An arginine sits on a short helix of this target, a bacterial class I SAM-dependent methyltransferase, with alanines and leucines close by. Our binder is a nanobody whose three binding loops, CDR1, CDR2 and CDR3, meet that helix and the strand beside it. Every structure and outcome here is a computer prediction, and none has been tested in the lab.

The target: MNYYQNFNSTILDLVEESAVNFCEFGCGAGSLAQAVKKKIPHARYTGVDIAAEPLAQARHVLDNSILLNLDACPRWDENPQLLASRPSEGFDCIVFGDVLEHLYEPEKSVDQAAHWLRPGGCLIASVPNVQHW

The starting nanobody: QVQLVQSGGGLVQAGGSLRLSCAASVRLDSLLVVGWYRQAPGKQRELVADIDTESDTKYADSGKGRFTISRDNAKNTVYLQMNRLKPEDTAVYYCHAWYDGPDNNEAWGQGTQVTVSS

Numbering runs sequentially along each chain, with no antibody scheme. Replacements are always in the binder, and each design is compared with the working design, the best so far.

What happens when we change lysine 58 to aspartate? This CDR2 lysine hydrogen bonds to the target's backbone at Arg59 and Leu62.

Result: The design ranks far worse, with no reliable binding pose. Backbone carbonyls welcome lysine's positive tip, and a short, negative aspartate probably can neither reach them nor donate a hydrogen bond.

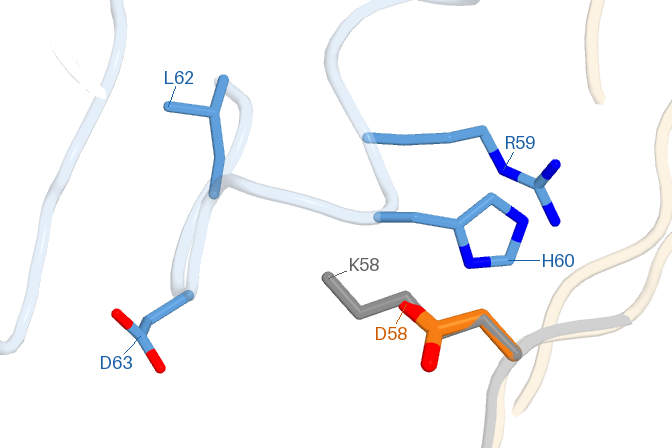
Lysine 58 to aspartate, overlaid on the earlier pose near Arg59, His60, Leu62 and Asp63, with the old side chain gray, the new one orange and the target blue. Each close-up shows one of several predicted models, with close polar atoms joined by dashes; the text counts only contacts that most of the models share.

How about aspartate 50 to serine, asparagine 105 to phenylalanine and glutamate 106 to alanine? Asp50 forms a salt bridge with the target's Arg59. In CDR3, Asn105 rests on the target's Leu67, while Glu106 grazes Leu67 and Gln81.

Result: Predicted binding is much worse, and the nanobody cannot be placed with confidence. Losing the salt bridge is a plausible cause, though any of the three replacements could contribute.

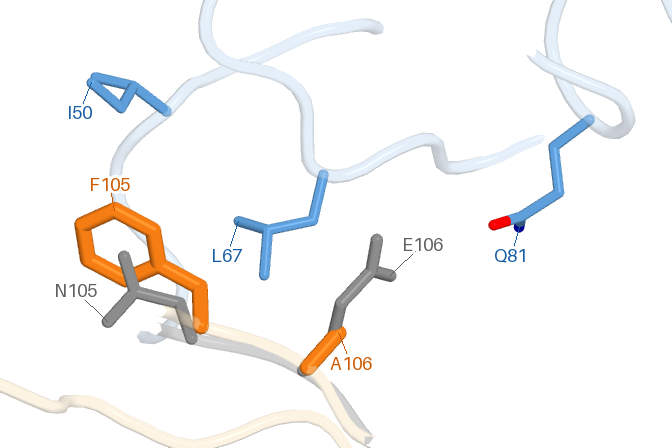
Asparagine 105 to phenylalanine and glutamate 106 to alanine, overlaid on the earlier pose near Ile50, Leu67 and Gln81.

What if CDR3 takes tryptophan 98 to tyrosine, aspartate 103 to glycine and asparagine 105 to glutamine? Trp98 lies across the target's Leu55, Ala56, Ser65 and Leu67. Asn105 touches Leu67, and Asp103 has no stable partner.

Result: This ranks better and becomes the working design. Tyr98 sits against the target's Ala52 and Ala56, Gln105 hydrogen bonds to the backbone of Ile50, and Gly103 stays free. The smaller ring or the longer amide may fit more comfortably, but their effects cannot be separated.

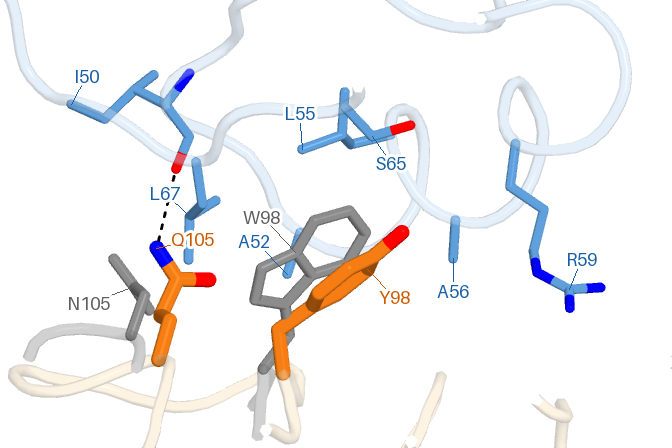
Tryptophan 98 to tyrosine and asparagine 105 to glutamine, with Ile50, Ala52, Leu55, Ala56 and Leu67.

Where do aspartate 50 to tryptophan, isoleucine 51 to threonine and aspartate 100 to asparagine lead? Asp50 holds the target's Arg59 by a salt bridge and a backbone hydrogen bond, and Ile51 brushes the same arginine. Asp100 lies near a like charge, the target's Glu53.

Result: The design ranks far worse and has no dependable pose. Any relief from neutralizing Asp100 may be outweighed by putting a bulky ring where Arg59 had an acidic partner.

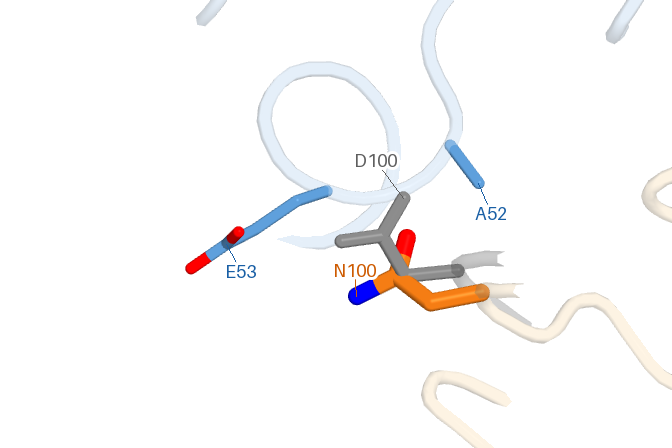
Aspartate 100 to asparagine, overlaid on the earlier pose beside Ala52 and Glu53.

What comes of aspartate 52 to tyrosine, glutamine 105 to isoleucine and glutamate 106 to leucine? Asp52, in CDR2, also lies against the target's Arg59 and salt bridges to it. Gln105 bonds to the target's Ile50 backbone, and Glu106 only skims Leu67 and Gln81.

Result: It is predicted to bind much worse, with no convincing pose. The new side chains can supply neither the salt bridge nor the glutamine's hydrogen bond, and either loss could matter.

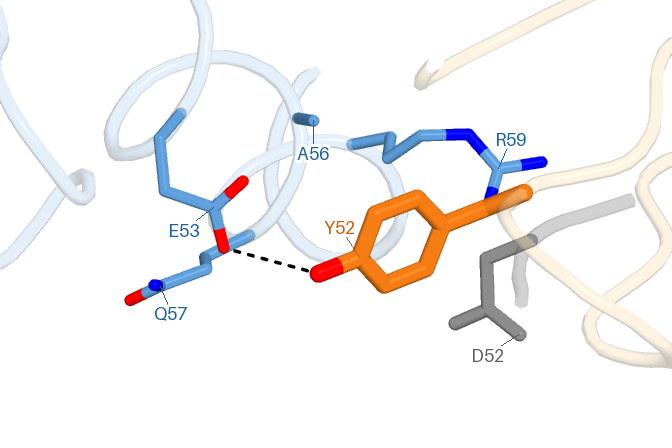
Aspartate 52 to tyrosine, with Glu53, Ala56, Gln57 and Arg59.

What does leucine 32 to valine do? This CDR1 leucine leans on the target's helix at Ala52, Glu53 and Ala56.

Result: The design ranks better, so Val32 is carried forward. It keeps the contacts with Ala52 and Glu53. Tyr98 trades Ala56 for Leu55 and Leu67, and Asp100 gains a hydrogen bond to the Ala52 backbone, although Asp52 no longer presses on Arg59. The shorter side chain may let CDR3 settle closer.

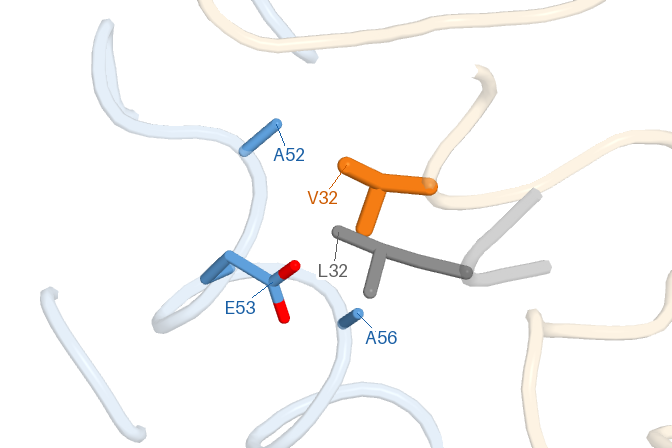
Leucine 32 to valine, with Ala52, Glu53 and Ala56.

And tyrosine 98 to glutamate? The ring now covers the target's Ala52, Leu55 and Leu67.

Result: The ranking is far worse. The nanobody adopts a different pose, in which Glu98 has no lasting contact. Covering a greasy patch with a charge is costly, which probably explains why a ring suits this spot better.

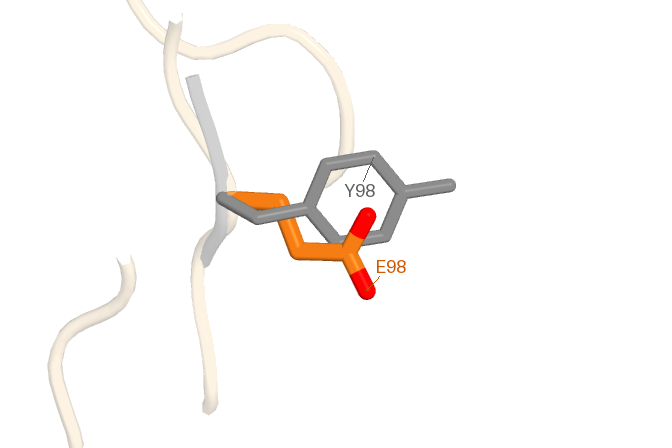
Tyrosine 98 to glutamate, with the old binder overlaid on the new pose and no target residue near enough to draw.

What follows from glutamate 54 to aspartate, tyrosine 99 to tryptophan, proline 102 to glutamate and asparagine 104 to alanine? Tyr99 lightly touches the target's Ala52 and Leu67. The other three, one in CDR2 and two in CDR3, make no consistent contact.

Result: Predicted binding is better, and all four join the working design. Ala104 nestles against the target's Leu67, Leu68 and Asn69, while Trp99 remains peripheral and Asp54 and Glu102 stay clear. Lys58 adds a bond to the Asp63 backbone, but Asp56 loses a salt bridge to Arg59 and Gln105 lets go of Ile50 and Leu67. Alanine's snug fit is an appealing explanation, though it is not tested alone.

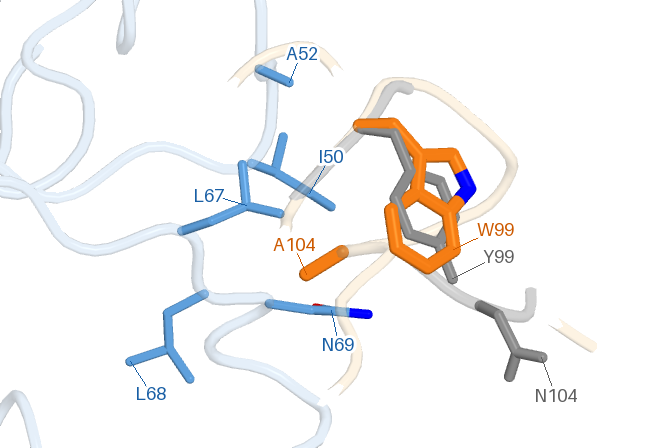
Asparagine 104 to alanine and tyrosine 99 to tryptophan, with the old binder overlaid on the new pose near Ala52, Leu67, Leu68 and Asn69.

How does CDR3 respond to histidine 96 to methionine, tyrosine 98 to histidine, aspartate 100 to serine and glutamate 106 to tyrosine? Tyr98 covers the target's hydrophobic patch, and Asp100 rests on Ala52 and bonds to the backbone there and at Glu53. His96 grazes Gln81, and Glu106 both Gln81 and Leu67.

Result: The design ranks far worse. His98 reaches only Leu67, and Ser100 makes do with a hydrogen bond to Glu53. Tyr106 gains Leu67, Met96 stays marginal, and Lys58 stops lying against Arg59. A weaker hold on the start of the helix may be responsible.

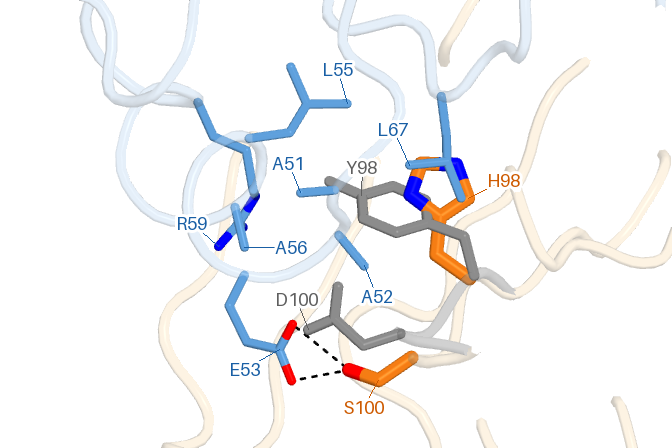
Tyrosine 98 to histidine and aspartate 100 to serine, with Ala52, Glu53, Leu55 and Leu67.

What about tryptophan 99 to serine? Trp99 makes only glancing contact with the target's Ala52 and Leu67.

Result: It is predicted to bind far worse. Serine makes the same faint contacts, and Lys58 loses its bond to the Asp63 backbone. That hardly explains so large a drop, so perhaps the ring supports the shape of CDR3.

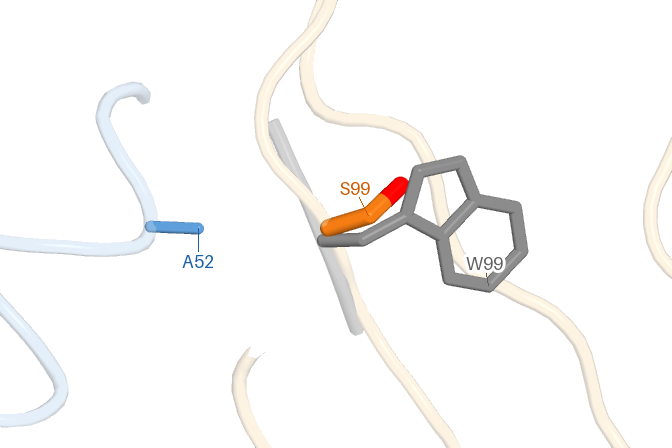
Tryptophan 99 to serine, beside Ala52.

What if we combine aspartate 50 to serine, isoleucine 51 to valine, tyrosine 98 to aspartate and glycine 103 to asparagine? Asp50 pairs with the target's Arg59, and Tyr98 covers Ala52, Leu55 and Leu67. Ile51 brushes Arg59, and Gly103 brushes Ile50 and Asn69.

Result: No trustworthy pose emerges, and the design ranks much worse. It gives up a salt bridge and again brings an acid to the hydrophobic patch, both likely liabilities.

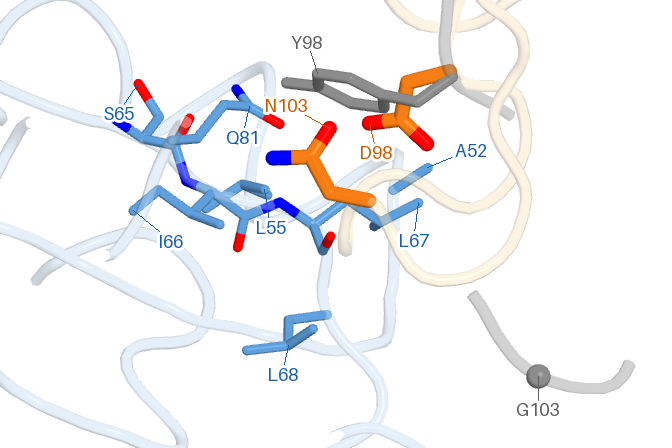
Tyrosine 98 to aspartate and glycine 103 to asparagine, overlaid on the earlier pose near Ala52, Leu55, Leu67 and Leu68.

How do valine 33 to tyrosine, aspartate 56 to leucine and glutamine 105 to valine fare? Val33, in CDR1, sits on the target's Ala56. Asp56, in CDR2, hydrogen bonds with Arg59 and His60, and Gln105 now just skims Leu67.

Result: Predicted binding is far worse, and the pose is uncertain. Tyrosine may crowd the helix, and leucine's side chain cannot hydrogen bond to His60.

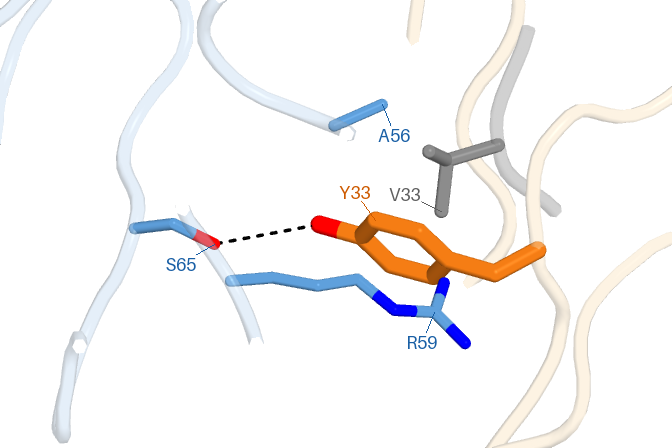
Valine 33 to tyrosine, with Ala56, Arg59 and Ser65.

What is the effect of glycine 103 to tyrosine? The glycine is at the fringe of the site, by the target's Ile50 and Asn69.

Result: It ranks about the same, and the working design keeps its glycine. Tyr103 finds no regular partner. Gln105 regains Ile50 and Leu67, while Gln44 loses Leu83, Lys58 loses Asp63 and Ala104 loses Leu67. These shifts may roughly cancel.

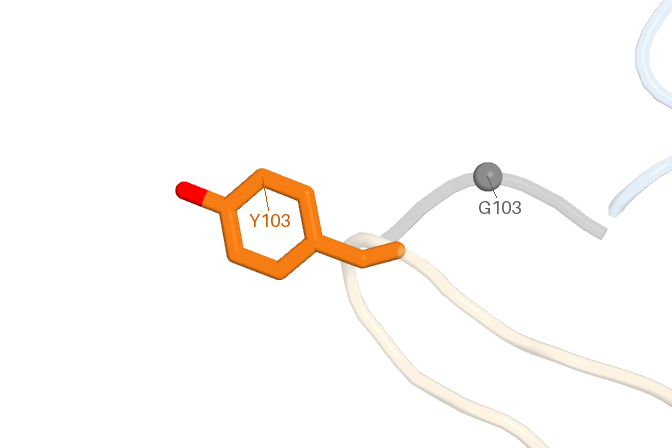
Glycine 103 to tyrosine, with the old binder overlaid on the new pose and no target residue within drawing range.

What do we get from valine 33 to aspartate, aspartate 100 to histidine, glycine 103 to lysine and alanine 104 to valine? On the target, Val33 touches Ala56, Asp100 holds the backbone of Ala52 and Glu53, Gly103 borders Ile50 and Asn69, and Ala104 fits against Leu67, Leu68 and Asn69.

Result: The design ranks far worse, without a credible pose. A charge against Ala56, lost backbone bonds and crowding at position 104 are all possible causes.

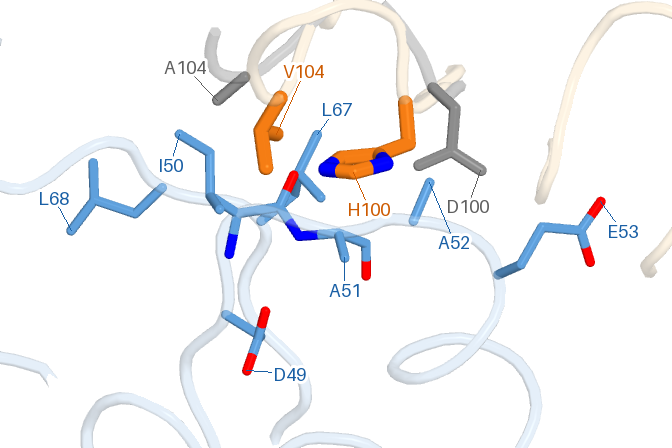
Alanine 104 to valine and aspartate 100 to histidine, overlaid on the earlier pose near Ala52, Glu53, Leu67 and Leu68.

What does histidine 96 to lysine bring? His96, at the base of CDR3, only just reaches the target's Gln81.

Result: It is predicted to bind worse. Lys96 does hydrogen bond to Gln81, and Asp50 packs against Arg59, but the framework residues Gln44 and Trp108 lose their contacts with Leu83 and Gln81. The new bond seems not to repay that lost packing.

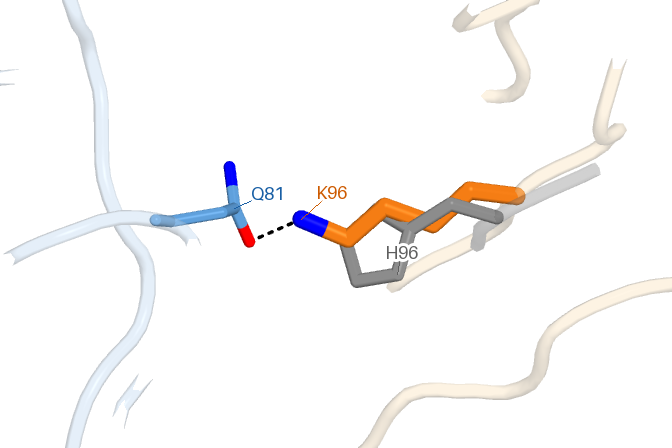
Histidine 96 to lysine, beside Gln81.

How would tryptophan 99 to methionine, aspartate 100 to tyrosine, glycine 103 to methionine and glutamine 105 to tyrosine work out? Asp100 bonds to the target's backbone at Ala52 and Glu53, while the others lightly touch the area around Ile50, Ala52, Leu67 and Asn69.

Result: This design ranks much worse. Tyr100 lies on Glu53 without those bonds, and the other new side chains remain marginal. CDR3 gains backbone bonds to Ala52 and Ile50 and a contact with Ala51, but Gln44 loses Leu83 and Lys58 loses Asp63. Giving up Asp100 or the ring at 99 may outweigh the gains.

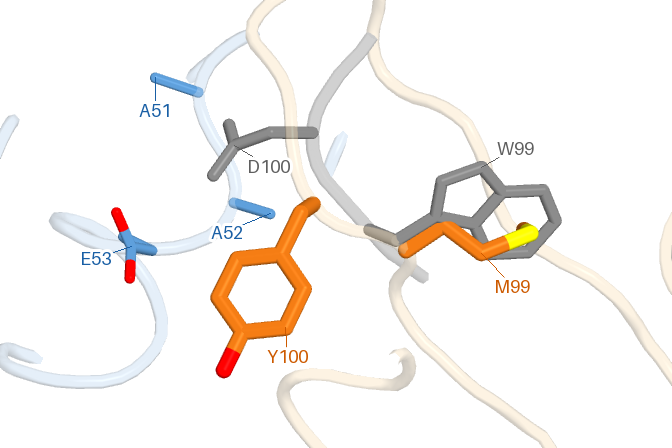
Aspartate 100 to tyrosine and tryptophan 99 to methionine, with Ala51, Ala52 and Glu53.

The best design overall carries Val32, Asp54, Tyr98, Trp99, Glu102, Gly103, Ala104 and Gln105. It ranks far better than the start, and its interface is predicted with confidence.

Its sequence: QVQLVQSGGGLVQAGGSLRLSCAASVRLDSLVVVGWYRQAPGKQRELVADIDTDSDTKYADSGKGRFTISRDNAKNTVYLQMNRLKPEDTAVYYCHAYWDGEGAQEAWGQGTQVTVSS

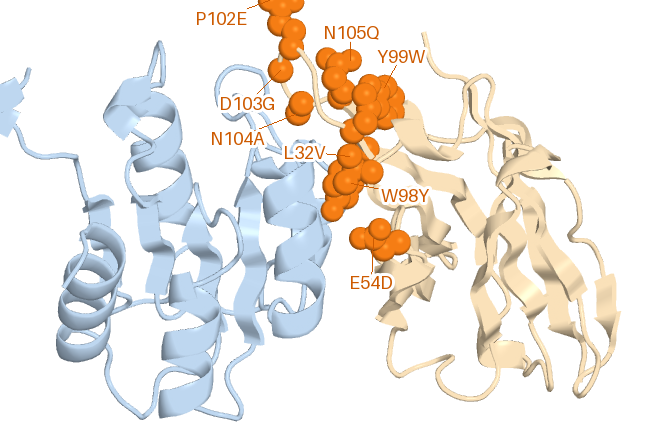
The whole final complex, with the target pale blue, the binder pale orange and the side chains that differ from the start as orange spheres.

So what does this target want? The predictions favor a polar clasp around its Arg59 and His60: aspartates at binder positions 50, 52 and 56, with Lys58 reaching the nearby backbone. Every design that disturbs this group ranks far worse, although only the lysine is replaced alone.

Next door, they favor an aromatic ring at 98 over the target's Ala52, Leu55 and Leu67, with small hydrophobic side chains at 32, 33 and 104. Asp100 appears to earn its place through backbone hydrogen bonds despite the neighboring Glu53, and tryptophan at 99 is much preferred to serine even with little contact. The framework's Tyr37, Gln44, Arg45 and Trp108 complete the interface along the target's helix from Pro80 to Ala84.

The predictions argue against an acid at 58 or 98, against stripping Arg59 of its partners, and against gaining a hydrogen bond at the expense of existing packing.